Changing a nanobody against a Legionellales methyltransferase

The target was a SAM-dependent methyltransferase from a Legionellales bacterium, or possibly one domain of it: MSKFSWGWGHSFKNYLLMFDLQDNELQEPILDVAAGASSFNAEMHGRGYYVVSADPLYALSMPDLKLKIDRMGQTLRQWIEQHKAQFLLRDKAAFEDLIAKQKAMANIFIQDFQEGVYAKRYVADPLPNLSFSHAQYALALCANFLFDGPYAKDMDFQLKAILEMCRVAREVRIFPLLDDSGEVSQHVAPLMAVLQSKNYGVEIREVPFHLQKNGNAMLRVWSNECQL

The starting binder was a nanobody: QVKLEESGGGSVQAGGSLRLSCAASGHTSNAWGMGWFRQVPGKEREGVARIMIGNGATWYADSVRDRFTISQDNAKNTVYLQMNSLKLEDTAIYYCTLREFPSRSSPRSIEVWGQGTQVTVSS

Here is the predicted structure of the unmutated complex.
């Protein structure tokens, strides 16, 4: 079982920092891909914004979902304890605060999930096969999924996933860019080159979110043709 | 350009129902969302219900949740607002809105508004 098949949950505040989201961007339709147990959708919904989350996790029944979230939270705790050198955590109190916040965000997600499914805000779609139309979203966001865990060494999957997100959204943002070792994935540069050869714009942008030592940048991808 | 035509407004007694319709015509290929706002004279407009044209995701104001239902008929480029269990405080002018992605001729997002239709709820 991968440590990160969906294990990271992030709040609205964290998403703003991780993806450098501006007020005008929040007014447009956003797709949160491989969103896991993040509370971003619920919190955006409460603010009157438009977010849809896609993750195969959402096919689980509520009891199985709760059990999976609890198990993955325990795995996340163990992984961070084993890889402390990758994290900017000053002491044990900061670590426990991070874990408590992750659990709180997952609880917000759980409380929203059934209503959100009825409202079609959660869809059980896996990358690289999304059920959305071409350019249906202004932004597609992908957090803590693409470059570590089970897909860390699969550049073909990473490319297919990015291209599918580019099909359904006018701009794609991916954070963080770290592999399992806590270093920037060696696939980032070749992926950018391939995307540029396909007439996509690419940018690595520093962001104000900084939890992991080398994890303070996102990858932006957009189609130069979609600007028309 | 896109034009919106609302219909279905009128007067009803408290507890009754009304169904509003909004037909979009013109170049709708860039539209991603439609919805309803309402305005009581002397107050700011407030969102009532919204729907994403693509996957049908919905949003409702807390004051109308479980009483109002937004739906769409893509074949007719039309959205509906079914309003049940109407209250005196639902009296307002209801405006249909449509949102579009930016384009070459209009680089900012566009929000198109209908002329509004009056809904009056009496005791």

Structures and effects on binding were all predicted by computer, not measured. Residues are numbered sequentially along each chain.

The first step, Phe101→Ser in the binder's CDR3 loop, was predicted to weaken binding greatly. The phenyl ring had rested against the target's loop residues Pro29, Tyr137, Ala138 and Arg170, whereas small, polar serine held no lasting contact. The binder's Met52 also lost touch with target Tyr50. A new hydrogen bond from the binder's Ser109 backbone to target Glu28 apparently could not replace the missing packing.

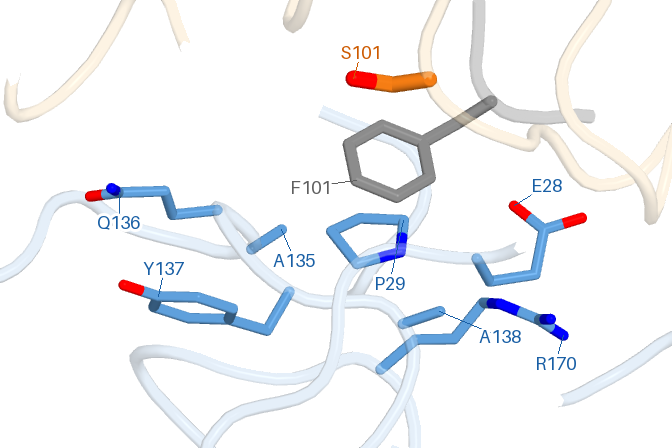
Phe101→Ser near target Pro29, Tyr137, Ala138 and Arg170, with the old side chain gray, the new one orange and target residues blue. These views use one predicted model apiece and draw its polar contacts as dashes; some don't hold up in repeat predictions, and the text doesn't count them.

Asn30→Ser, in CDR1, was predicted to be harmless but no help, so the starting design remained the baseline, the design to beat. Asparagine had made a hydrogen bond to target Arg170 that the shorter serine did not keep. That bond was probably worth little, as is common when water can stand in for a polar partner.

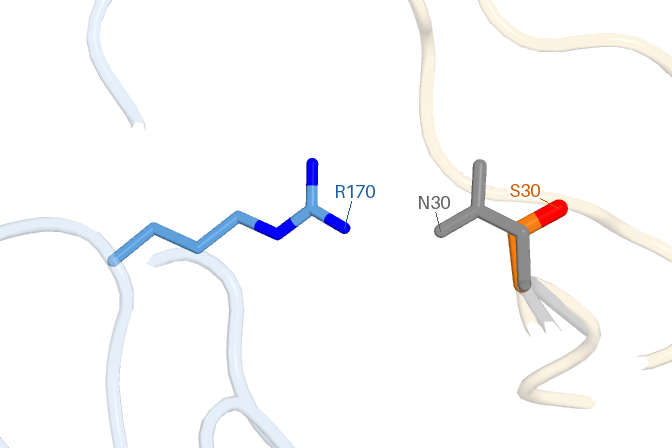
Asn30→Ser beside target Arg170.

Phe101→Val made a far poorer predicted binder. The variant could not be placed reliably on the target, so its contacts were unknown. Valine is hydrophobic but short and branched, and it probably could not cover the surface from target Pro29 to Arg170 as the flat ring had.

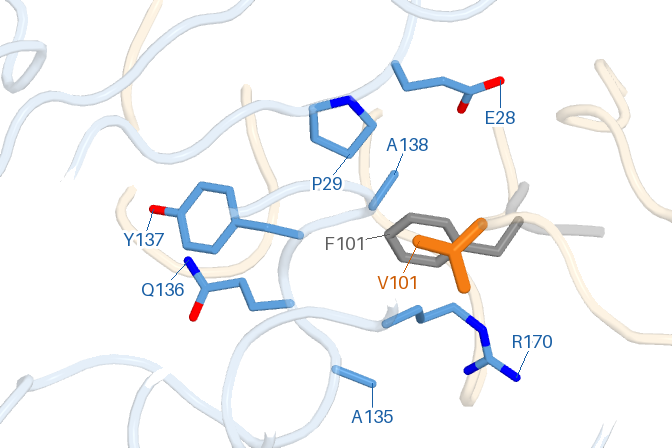
Phe101→Val with target Pro29, Tyr137, Ala138 and Arg170.

Also in CDR3, Arg99→Gly was predicted to be very harmful. Arginine had only grazed target Gln27 and Tyr50, and the variant had no trustworthy binding position, so the contacts did not explain so large a loss. Glycine frees the backbone and may have unsettled the loop carrying the binder's Phe101.

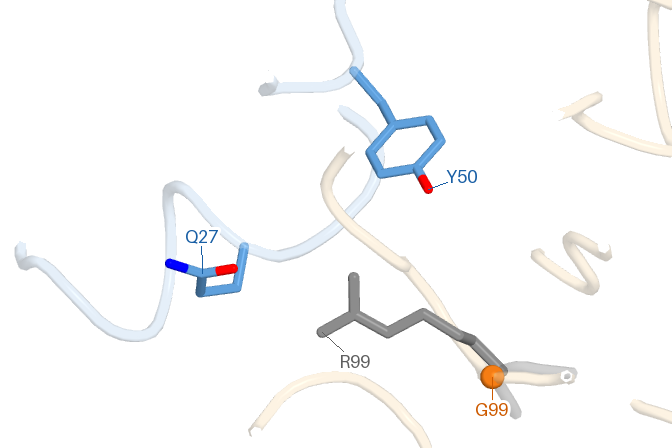
Arg99→Gly near target Gln27 and Tyr50, with the variant laid onto the baseline's pose.

The next step, Phe101→Leu, sharply weakened predicted binding and left the arrangement of the complex uncertain. Leucine comes closer to phenylalanine in bulk than valine does, yet it too was no substitute. This suggested that the patch around target Pro29 and Ala138 needed a broad, flat ring as well as a nonpolar surface.

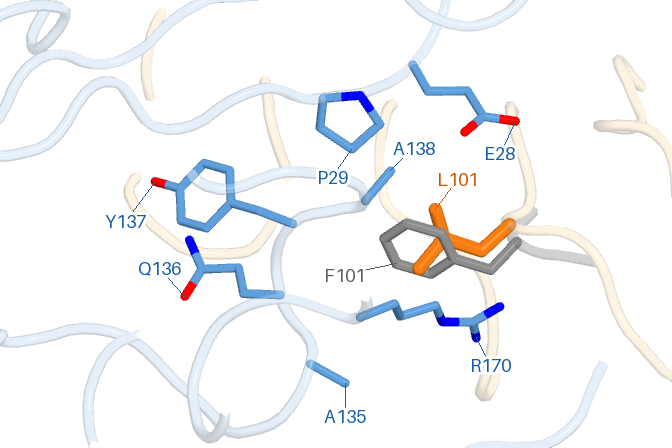
Phe101→Leu among target Pro29, Tyr137, Ala138 and Arg170.

In CDR2, Met52→Arg gave a much poorer predicted binder. Methionine had lain against the target's strand residues Tyr50 and Val52 and its loop residue Tyr137. No dependable complex emerged with arginine, plausibly because burying a charge against this largely nonpolar surface was too costly.

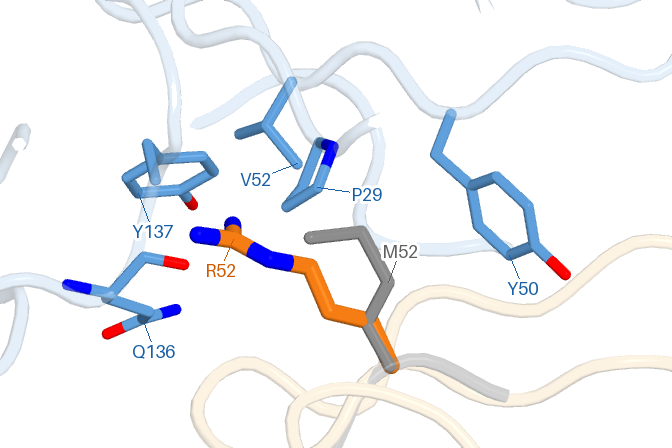
Met52→Arg near target Tyr50, Val52 and Tyr137, with the variant laid onto the baseline's pose.

Glu100→Met, in CDR3, was predicted to strengthen binding. Neither residue touched the target consistently, so the contacts offered no explanation. Removing a negative charge next to the binder's Phe101, or shifting the loop's preferred shape, may have helped indirectly. The change was kept, and the Met100 design became the baseline.

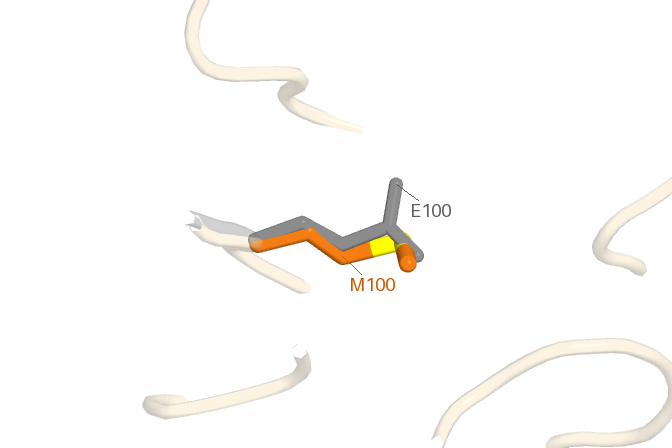
Glu100→Met, with no target residue close enough to be drawn.

Against that baseline, Met52→Pro was predicted to do great harm. Here methionine had nestled against target Pro29, Tyr50 and Tyr137, while the proline variant found no convincing fit. Proline has little reach and constrains the backbone. Taken with the arginine result, this suggested that the site needed a side chain both long and nonpolar.

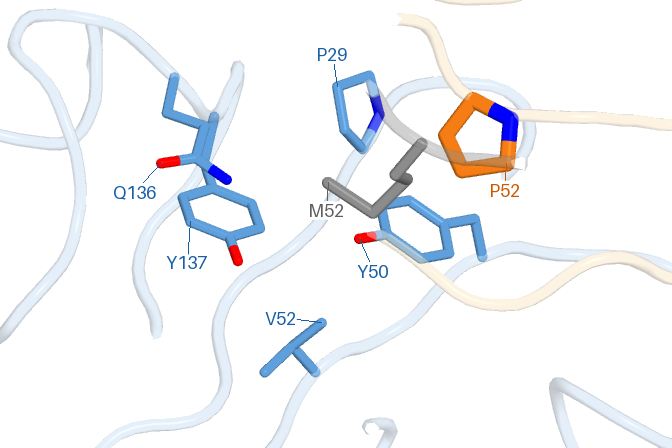
Met52→Pro facing target Pro29, Tyr50 and Tyr137.

Phe101→Tyr added only a hydroxyl, and it was predicted to weaken binding severely. The ring still met target Pro29, Ala138 and Arg170, but packing against Gln136 and Tyr137 gave way to hydrogen bonds with the target backbone at Gln136 and Ala138. Elsewhere, the binder's Trp32 picked up target Gln27, and its Asn55 left target Phe132. Accommodating the hydroxyl, and stripping it of water, may have cost more than the new bonds returned.

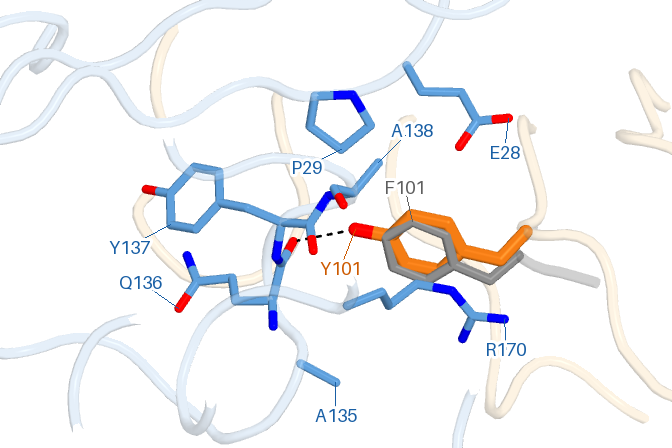
Phe101→Tyr with target Pro29, Gln136, Tyr137, Ala138 and Arg170.

With Ala57→Thr in CDR2, the nanobody was a far poorer predicted binder. Alanine had simply touched the target's loop residue Lys120. Threonine kept that contact, reached target Val52 and Arg121, and hydrogen-bonded to the Lys120 backbone. Meanwhile the binder's Asn55 traded its packing against target Phe132 for a hydrogen bond to Gln136. Despite the added contacts, the larger side chain may have pushed CDR2 out of a better position.

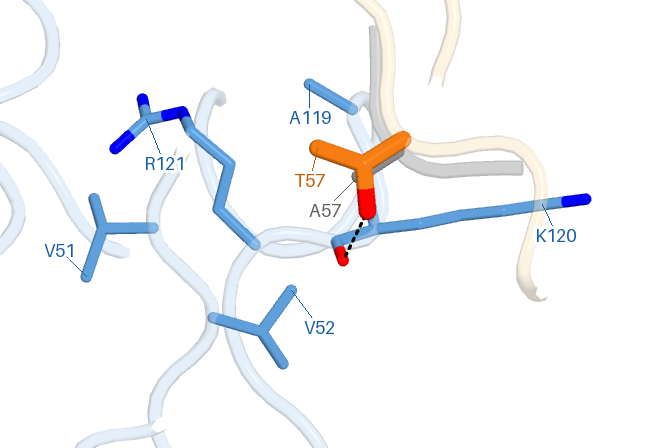
Ala57→Thr beside target Val52, Lys120 and Arg121.

At the same position, Ala57→Ser was predicted to be harmful, though less so. Serine stayed against target Lys120 and added a hydrogen bond to the target backbone at Ala119, but the binder's Asn55 again lost target Phe132. Both replacements brought a hydroxyl and the bulkier fared worse, which pointed to a tight spot best suited to a methyl group.

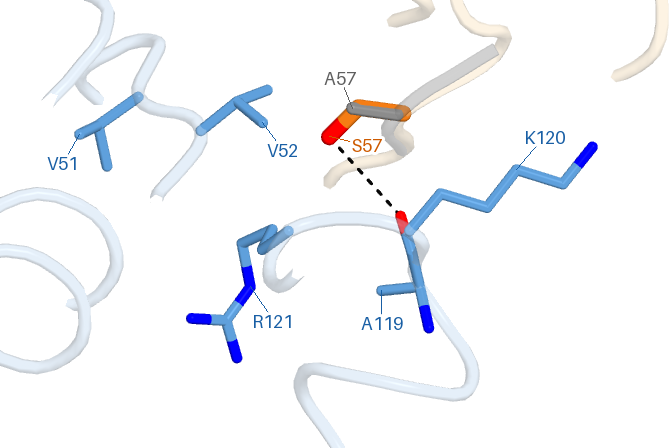
Ala57→Ser next to target Ala119 and Lys120.

Back in CDR3, Arg99→Tyr was predicted to weaken binding by a wide margin. The baseline's arginine only brushed target Gln27, and the variant's placement was unreliable, so contacts again explained little. Since both tiny glycine and bulky tyrosine fared badly, arginine's charge or its role in shaping the loop may have been what mattered.

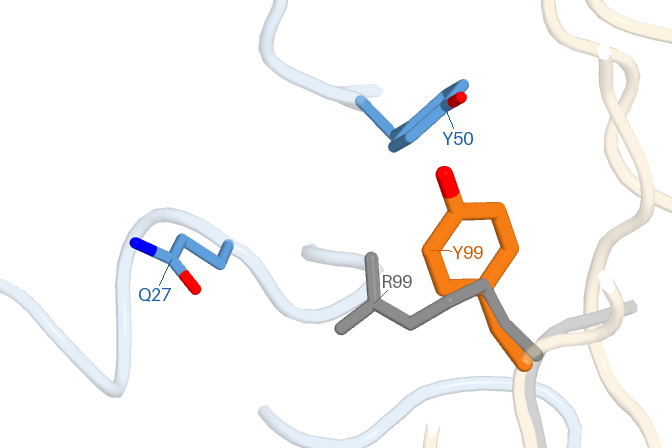
Arg99→Tyr near target Gln27 and Tyr50.

Further along CDR3, Pro107→Thr was predicted to strengthen binding greatly. Proline had made no stable contact, whereas threonine settled against target Arg170. The binder also gained backbone hydrogen bonds from its Ser103 to target Arg170 and from its Ile53 to target Gln136, plus a salt bridge from its Arg99 to target Glu28.

In exchange, the binder's Trp32 left target Glu28, and target Gly48 lost its hydrogen bond with the binder's Arg50 and its packing with the binder's Trp59. Such scattered effects suggested that removing proline's rigid ring let the loop reshape and the nanobody reseat itself. Thr107 joined Met100 in the baseline.

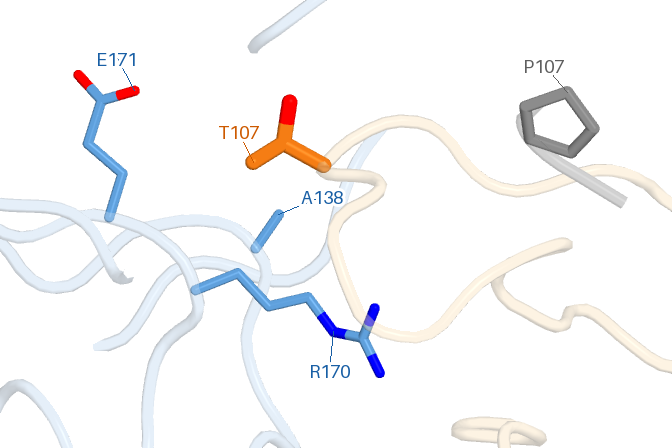
Pro107→Thr near target Ala138, Arg170 and Glu171, with the old binder laid onto the new pose.

Gly56→Ser, in CDR2, left predicted binding about the same and was not kept. Both residues merely skimmed target Ala119 and Lys120, so there seemed to be room for a small side chain but little for it to do. The hydrogen bond from the binder's Ile53 backbone to target Gln136 disappeared at no evident cost.

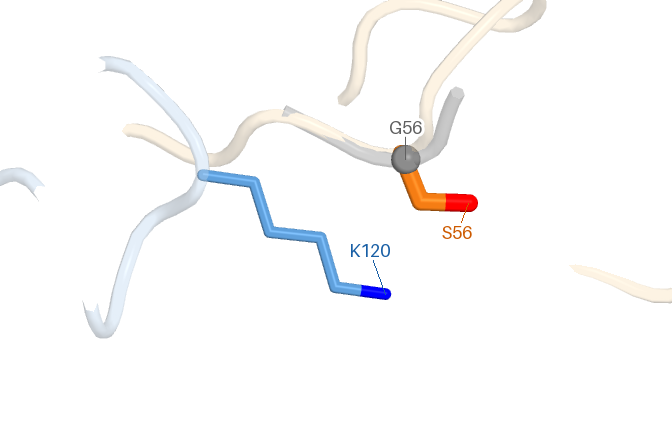
Gly56→Ser beside target Lys120.

In the same loop, Gly54→Met produced a poorer predicted binder. Methionine lay against target Gln136, which glycine had hardly reached, and the binder's Trp59 gained contact with target Gly48 and a hydrogen bond to the target's His45 backbone. However, the binder's Ile53 lost its bond to Gln136, and its Asn55 came away from target Phe132. The latter loss may have mattered more, since the former had been tolerated in the previous step.

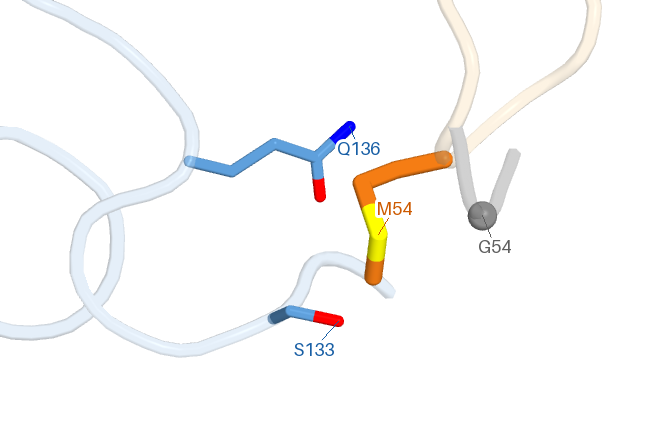
Gly54→Met near target Ser133 and Gln136.

The best design overall carried Glu100→Met + Pro107→Thr and was a far better predicted binder than the start, with a confidently modelled interface: QVKLEESGGGSVQAGGSLRLSCAASGHTSNAWGMGWFRQVPGKEREGVARIMIGNGATWYADSVRDRFTISQDNAKNTVYLQMNSLKLEDTAIYYCTLRMFPSRSSTRSIEVWGQGTQVTVSS

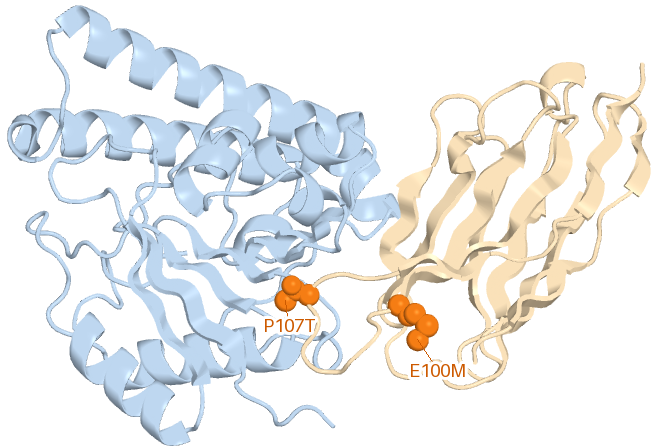
The whole final complex, with the target pale blue, the binder pale orange and the side chains from Glu100→Met + Pro107→Thr as orange spheres.

Against this target, the predictions favored closely fitted nonpolar side chains. The binder's Phe101 suited target Pro29, Ala138 and Arg170, its Met52 suited target Val52, Gln136 and Tyr137, and its small Ala57 suited target Lys120. In CDR3, they favored arginine at 99, where it could pair with target Glu28, methionine over glutamate at 100, and threonine over proline at 107, with the loop's backbone hydrogen-bonding to target Arg170.

Other contacts supported the modelled interface but were never tested directly. The binder's Trp32, Arg50 and Trp59 gathered around target Tyr50, its Thr58 backbone paired with that of target Ala119, and its Arg65 formed a salt bridge with target Glu115. Its Asn55 rested on target Phe132, a contact missing from several poorer variants.

The predictions argued against smaller side chains or a hydroxyl at binder position 101, arginine or proline at 52, glycine or tyrosine at 99, and extra bulk at 54 or 57. They favored preserving the existing packing over adding hydrogen bonds that disturbed it.